# Designing a minibinder for a Ruegeria META domain-containing protein

Target sequence: MPFPKIGQAIVASAVVLGLLGGYSTAQTTNEPVSLEDTKWSAIGLNGGVLDMDKRPEIAFAAGGAFGGSGGCNRIKGQVEISDGQIDFPDNIAATLMACPPEMEQVERQFLDALQNVTAYAVAGDNLVMLDSAGEPVLKFVRMP

Starting binder: ALREIMETLEEAKGDPDLVEILQQVVRLNIRKDPGPRGLAAAARSARRVADFYNPVKAAQNNQ

This is the structural model for those sequences.
């Protein structure tokens, strides 16, 4: 009881982190879940619903390799993933197929969103990517 | 900020994946900025993620 006000903001932050650990299962800790060898379909983009037959996809492989589709064209590249941070290259390689106009718009928005993300959070079959302001810009569901 | 984080987690408690995702989001913001600004950012980001997590519901709220 000797510290009524000293470090109260710091203690509150530590208590929050401790309580969050208590909500998690025993298997979940401070370690970020690896995206390696996983495949995802985008269902949310920039606050909107992607309700379409062929949604953007992304698959992660060993060594930071990724591949997928913006809806029509295939994409690939190398992504840096560390400690809940994710950083896509400035110039993601893509094929140049002519696509229906709706798909072209979604593909451009998807690639732009990937360029803006800096962090991710993942649990089970759900993946969310966030920009530098902490705004969620992409929501994925895991593909089999 | 703390109260907002707890409210967001309580609303999500029926979905274990969302709870875990929100906890990761809070940790990301606090590690980036441990002070009161970081805690406020954590609360805001967690709320936005929870609202965005079900895009059908998020789209209805935006209309």
């Amino acid at each position: 009881m000797p510290f009524p006000k000293i470090g109260q903001a710091i203690v509150a932050s530590a208590v929050v982190l401790g309580l969050l650990g208590g909500y998690s299962t025993a298997q979940t800790t401070n370690e970020p879940v690896s995206l390696e060898d996983t495949k995802w379909s985008a269902i949310g983009l920039n606050g909107g619903v992607l309700d379409m037959d062929k949604r953007p996809e992304i698959a992660f492989a060993a060594g930071g390799a990724f591949g997928g589709s913006g809806g029509c064209n295939r994409i690939k590249g190398q992504v840096e993933i560390s400690d809940g941070q994710i950083d896509f290259p400035d110039n993601i390689a893509a094929t140049l197929m002519a696509c229906p106009p709706e798909m072209e718009q979604v593909e451009r928005q998807f690639l732009d969103a990937l360029q803006n993300v800096t962090a991710y959070a993942v649990a089970g079959d759900n993946l969310v990517m966030l920009d530098s302001a902490g705004e969620p810009v992409l929501k994925f569901v895991r593909m089999p | 900020a703390l109260r907002e984080i707890m409210e967001t987690l309580e609303e999500a408690k029926g979905d274990p994946d969302l709870v875990e995702i929100l906890q990761q989001v809070v940790r990301l913001n606090i590690r980036k900025d441990p002070g009161p600004r970081g805690l406020a950012a954590a609360a805001r980001s967690a709320r936005r993620v929870a609202d965005f997590y079900n895009p059908v519901k998020a789209a209805q709220n935006n209309q």

All structures here are computed rather than measured, as is every verdict on whether a change strengthens, weakens or maintains binding.

## Around the target's Ser132–Pro136 loop and Tyr23

The first mutant is Lys32Ala, in the binder's second helix, where the lysine only grazes the target's Ser132. The modelled interface is essentially unchanged. Ala32 finds no steady partner, so that touch probably contributes little, and the starting design remains the incumbent.

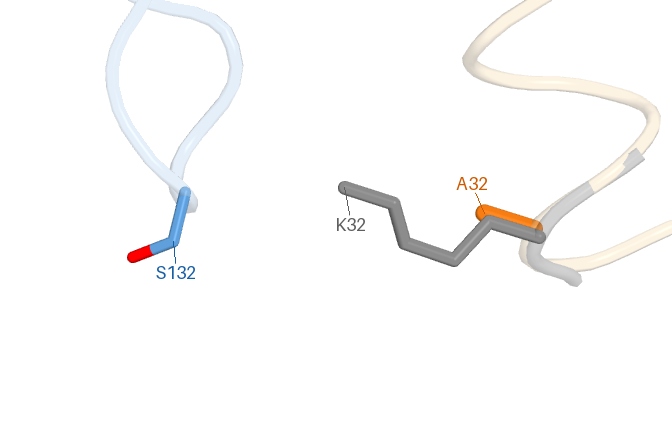
Lys32Ala near the target's Ser132, with the old side chain in gray, the new one in orange and target residues in blue. In every panel, a dashed line is a polar contact in that particular model; the discussion ignores those that don't recur across predictions.

Arg44Val, in the third helix, replaces an arginine that hydrogen-bonds to the backbone of the target's Ala133. The modelled interface holds level, and the incumbent stays. Valine makes no lasting contact, while binder Leu28 picks up target Ala119. The lost bond seems dispensable.

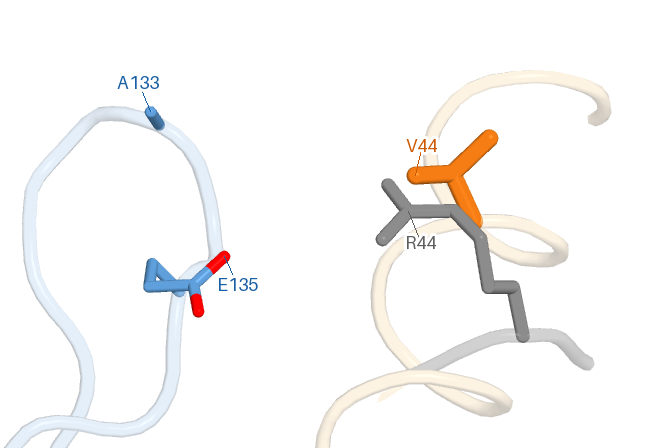
Arg44Val beside the target's Ala133 and Glu135.

Next door, binder Ser45 rests against the target's Gly134 and hydrogen-bonds to its backbone. Ser45Thr makes no real difference and is not kept. Threonine retains the packing without the bond, and a new bond from binder Arg48 to the target's Ala133 backbone may compensate.

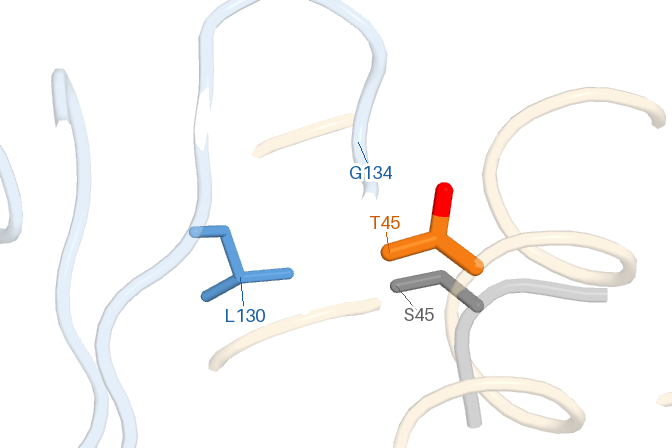
Ser45Thr with the target's Leu130 and Gly134.

Glu10Arg reverses the charge of a first-helix residue that brushes the target's Tyr23. The modelled interface is about as good as before, so the incumbent stands. Arg10 has no steady partner, and binder Gln23, Val26 and Ile30 lose their packing against target Leu20 and Leu17. The contacts do not explain why this costs so little.

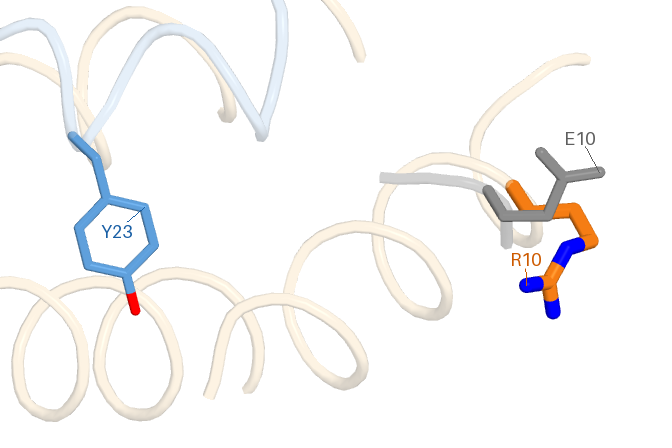
Glu10Arg near the target's Tyr23.

## The third helix and its neighbours

Val49Tyr puts an aromatic ring where the binder's valine lies against the target's Pro136. The modelled interface deteriorates sharply, and the mutant is dropped. Tyrosine keeps Pro136 and reaches target Val128, but binder Ile21 loses Val128, and binder Ile30 and Ser45 also lose packing. The ring probably crowds a site that suits a compact side chain.

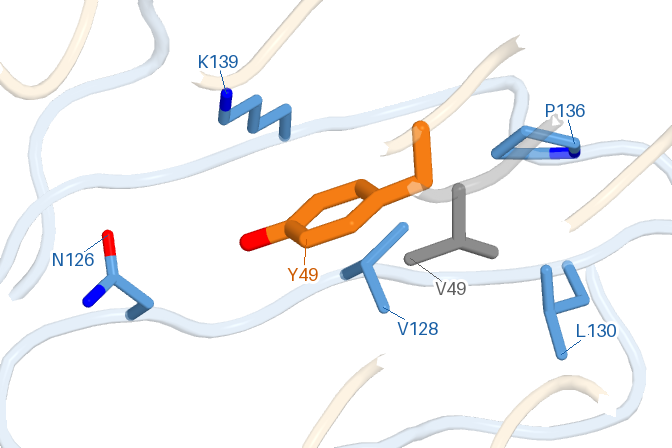
Val49Tyr among the target's Asn126, Val128, Leu130, Pro136 and Lys139.

The next mutant pairs Gln23Lys with Phe52Tyr. Binder Gln23 leans on the target's Leu20, while Phe52 lies across target Gly44, Gly47 and the stretch from Pro136 to Lys139. The modelled interface improves, making this the incumbent.

Lys23 adds a hydrogen bond to the Leu20 backbone. Tyr52 gives up target Val137 through Lys139, but hydrogen-bonds to the backbone of target Leu45, Gly47 and Gly48. A glycine-rich loop leaves its backbone accessible, which plausibly suits a ring tipped with a hydroxyl, although this mutant cannot divide the credit between the substitutions.

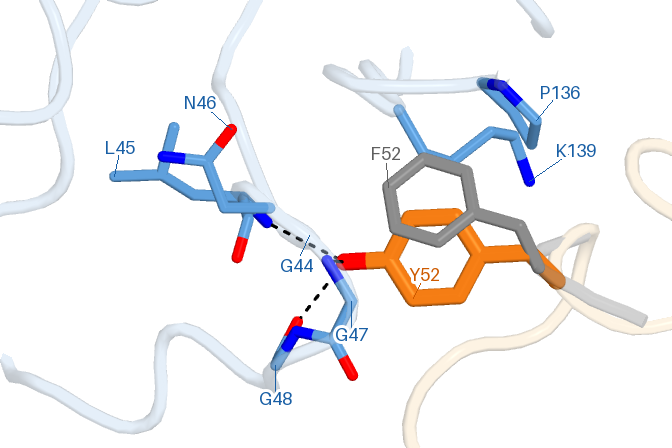
Phe52Tyr with the target's Gly44 through Gly48, Pro136 and Lys139.

Leu9Val and Tyr53Glu come together. Binder Leu9 touches the target's Tyr23, and Tyr53 both packs against and hydrogen-bonds to target Asn126 and Lys139. Here the modelled interface deteriorates, and neither substitution is kept. Val9 contacts target Leu20 instead, Glu53 is left with a salt bridge to Lys139, and binder Tyr52 loses its packing against target Gly48. An exposed charge pair may be a poor trade for a fitted ring, but the shorter residue at position 9 could also be responsible.

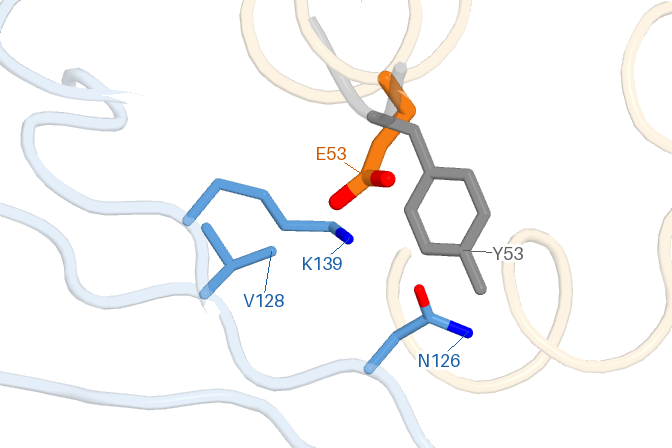
Tyr53Glu beside the target's Asn126, Val128 and Lys139.

## The second helix and its neighbours

Asn29His changes a binder residue with no steady target contact. The modelled interface scarcely moves, leaving the incumbent in place. Histidine just reaches the target's Gly134, while binder Lys32 loses a bond to the target's Ser132 backbone. Both are probably peripheral.

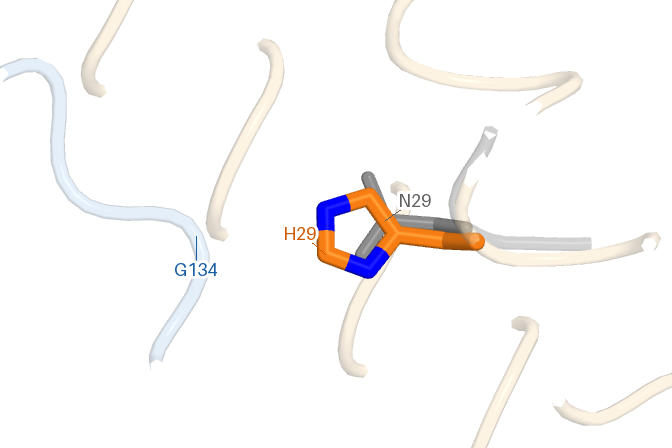
Asn29His near the target's Gly134.

Ile30Ala is combined with Tyr52Phe. Binder Ile30 sits against the target's helical Val16 and Leu17, and Tyr52 bonds to the glycine-rich loop. The pair is set aside because the modelled interface deteriorates. Ala30 only skims target Ser13, binder Leu2 loses target Val16, and Phe52 recovers its original packing without the hydrogen bonds. Lost hydrophobic cover, the missing hydroxyl or both could account for the decline.

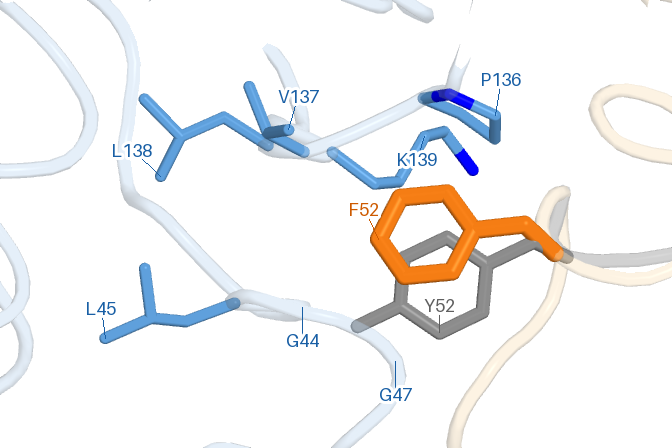
Tyr52Phe with the target's Gly44, Leu45, Gly47 and Pro136 through Lys139.

Lys32Ala returns, now in an incumbent whose lysine hydrogen-bonds to the target's Ser132 backbone. The modelled interface is no better or worse, and the lysine stays. Alanine again has no steady contact, suggesting that even a formed bond is worth little here.

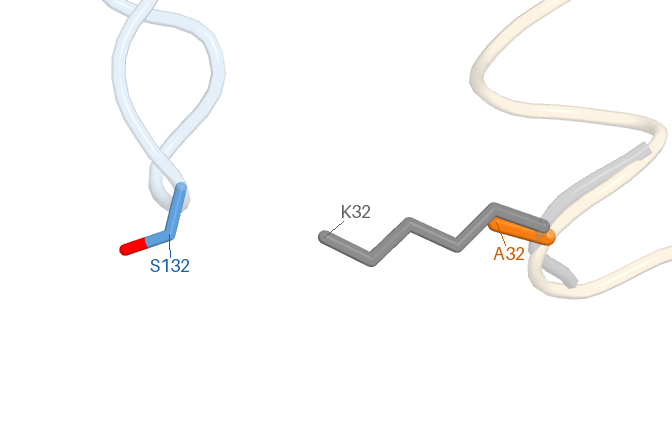
Lys32Ala beside the target's Ser132.

Glu20Ser shortens a binder side chain that lies against the target's Ala123. The modelled interface remains comparable, and the mutant is not adopted. Serine makes only glancing contact with target Val122 and Ala123, so glutamate's length and charge appear unnecessary.

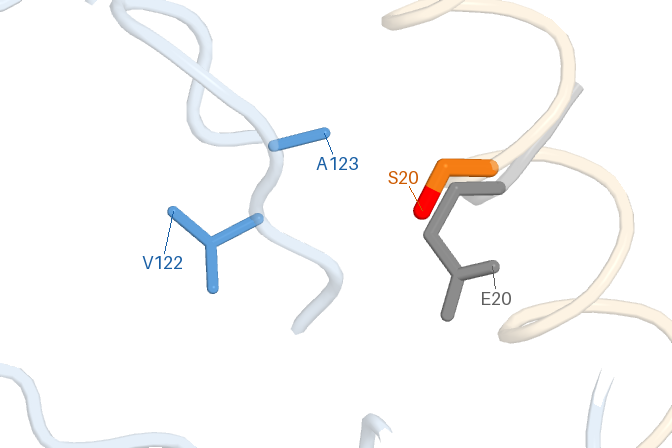
Glu20Ser next to the target's Val122 and Ala123.

Binder Val19 touches the target's Tyr23, and Val19Ile adds a carbon to it. Nothing much changes in the outcome, so valine is retained. Despite its size, isoleucine holds no steady contact, and binder Leu2 loses target Val16. The contact from position 19 is probably a minor one.

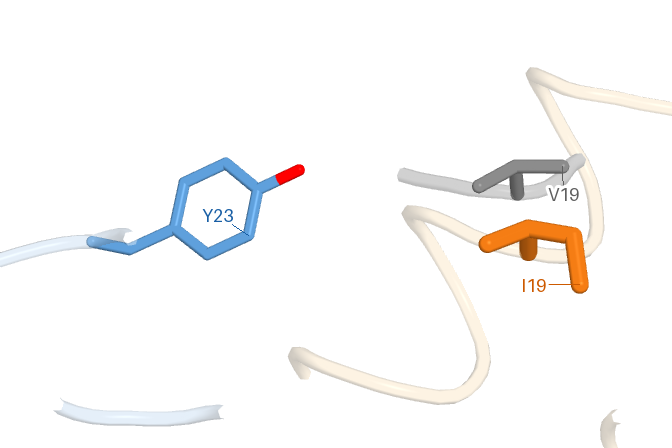
Val19Ile near the target's Tyr23.

## Along the target's helix and strands

Leu2Met alters the start of the binder's first helix, where leucine meets the target's Val16. The modelled interface improves, and the mutant takes over as incumbent. Methionine covers target Val15 as well as Val16, and binder Ile5 now joins it on Val16. A longer, flexible hydrophobic chain likely follows this greasy helix surface better than branched leucine does.

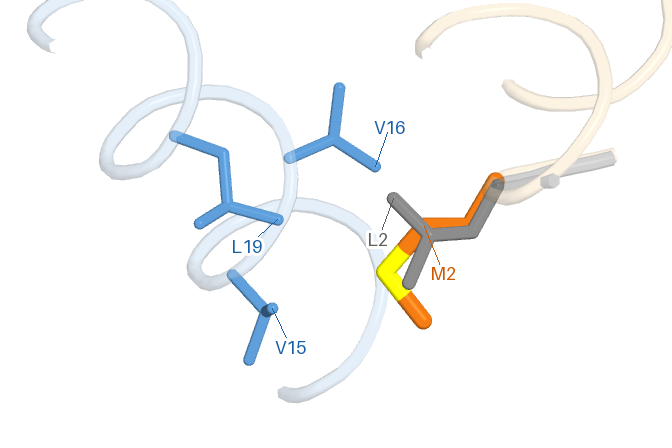
Leu2Met against the target's Val15, Val16 and Leu19.

Glu20Phe and Val49His are tested jointly. Binder Glu20 contacts the target's Ala123, while Val49 fits against target Val128 and Pro136. The modelled interface deteriorates severely, and the incumbent is kept. The mutant cannot be placed reliably on the target, so there are no new contacts to interpret. Another ring at position 49 fits the crowding suspected with tyrosine, though Phe20 may share the blame.

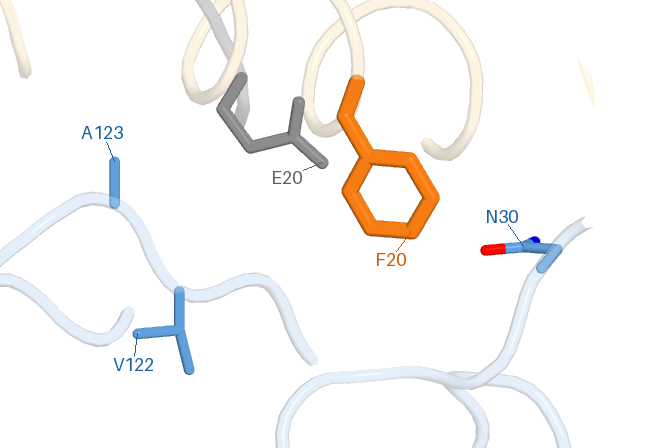
Glu20Phe with the target's Asn30, Val122 and Ala123.

Pro55Lys sits late in the binder's third helix, where proline currently touches the target's Ile43, Gly44 and Lys139. With this substitution the modelled interface improves, giving a new incumbent. Lys55 hydrogen-bonds to the target's Gly47 backbone and lies along target Val49, while binder Val56 gains target Ile43 and Lys139.

Binder Arg48, Val49 and Tyr53 each give up a contact, so the region appears to resettle. The gain may come from lysine's reach to the loop, from a more regular helix without proline, or from both.

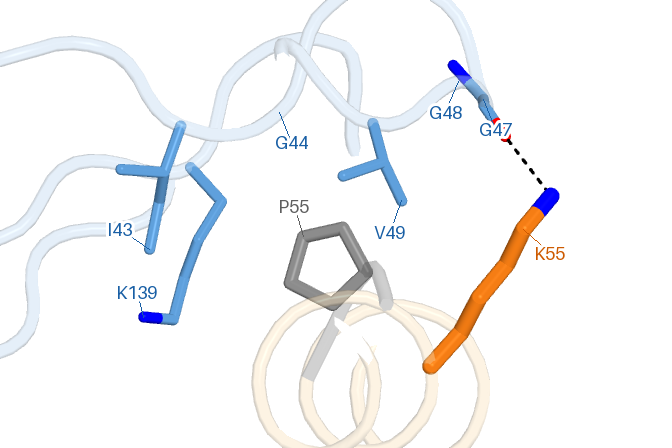
Pro55Lys among the target's Ile43, Gly44, Gly47, Gly48, Val49 and Lys139.

Arg27Tyr accompanies Val56Ile. Binder Arg27 is in faint contact with the target's Leu17, Leu20 and Asn30, and Val56 rests on target Ile43, Gly44 and Lys139. The modelled interface stays roughly even, and neither is carried forward. Tyr27 merely brushes Leu17, Ile56 keeps Ile43 and Lys139, and binder Arg31 gains packing and a backbone bond at target Asp83. These small gains and losses may cancel.

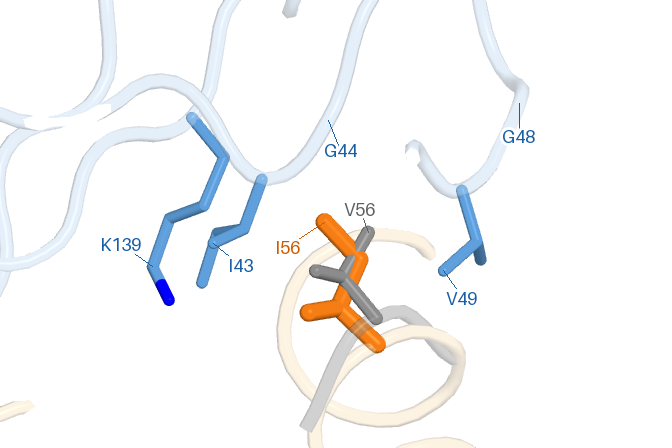
Val56Ile with the target's Ile43, Gly44, Gly48, Val49 and Lys139.

Lys23Gln undoes an earlier substitution, replacing a binder lysine that now lies against the target's Leu20 and Tyr23 and bonds to the backbone of each. The modelled interface holds steady, so the incumbent keeps its lysine. Glutamine preserves the packing and bond at Leu20 but loses Tyr23, and binder Lys13, Glu20 and Ile30 also shed contacts. This tolerance suggests that Phe52Tyr supplied most of the earlier pair's gain, although the background has since changed.

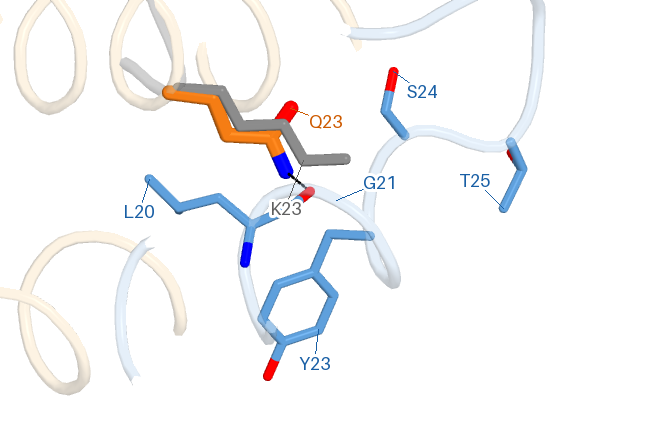
Lys23Gln beside the target's Leu20, Gly21, Tyr23, Ser24 and Thr25.

## What this target wants

The best design carries Leu2Met, Gln23Lys, Phe52Tyr and Pro55Lys. Its interface is confidently modelled, and its predicted binding is far better than that of the start.

Final binder: AMREIMETLEEAKGDPDLVEILKQVVRLNIRKDPGPRGLAAAARSARRVADYYNKVKAAQNNQ

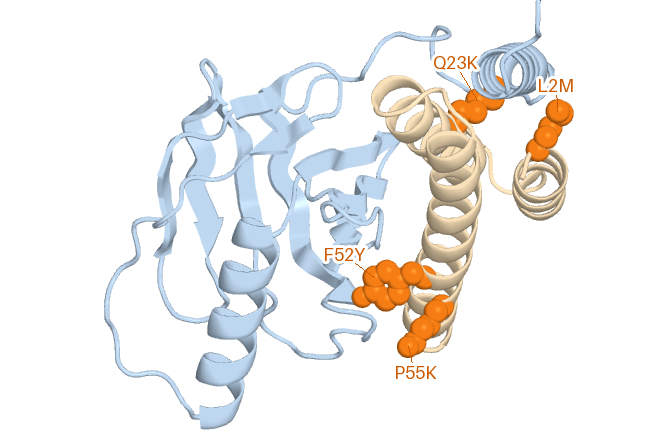
The final complex, with the target pale blue, the binder pale orange and side chains that differ from the start as orange spheres.

Along the target's helix from Ala12 to Leu20, the predictions favor hydrophobic cover, particularly methionine at binder position 2, supported by binder Ile5, Val26 and Ile30. At the target's glycine-rich loop, they favor side chains that can both pack and hydrogen-bond to backbone: tyrosine at binder position 52 and lysine rather than proline at 55. Binder Ile21 and Gln24 hold the target strand around Ala121 and Val122, though neither was varied.

The predictions also favor a compact residue such as valine at binder position 49, against target Pro136, and argue against rings there. It looks prudent to keep binder Leu9, Ile30 and Tyr53 and to avoid Phe20, with the caveat that each was changed only as part of a pair. Binder positions 10, 19, 29, 32, 44 and 45 tolerate the substitutions tried, as do serine at 20 and glutamine at 23, so the models give little reason to chase isolated polar contacts at these sites.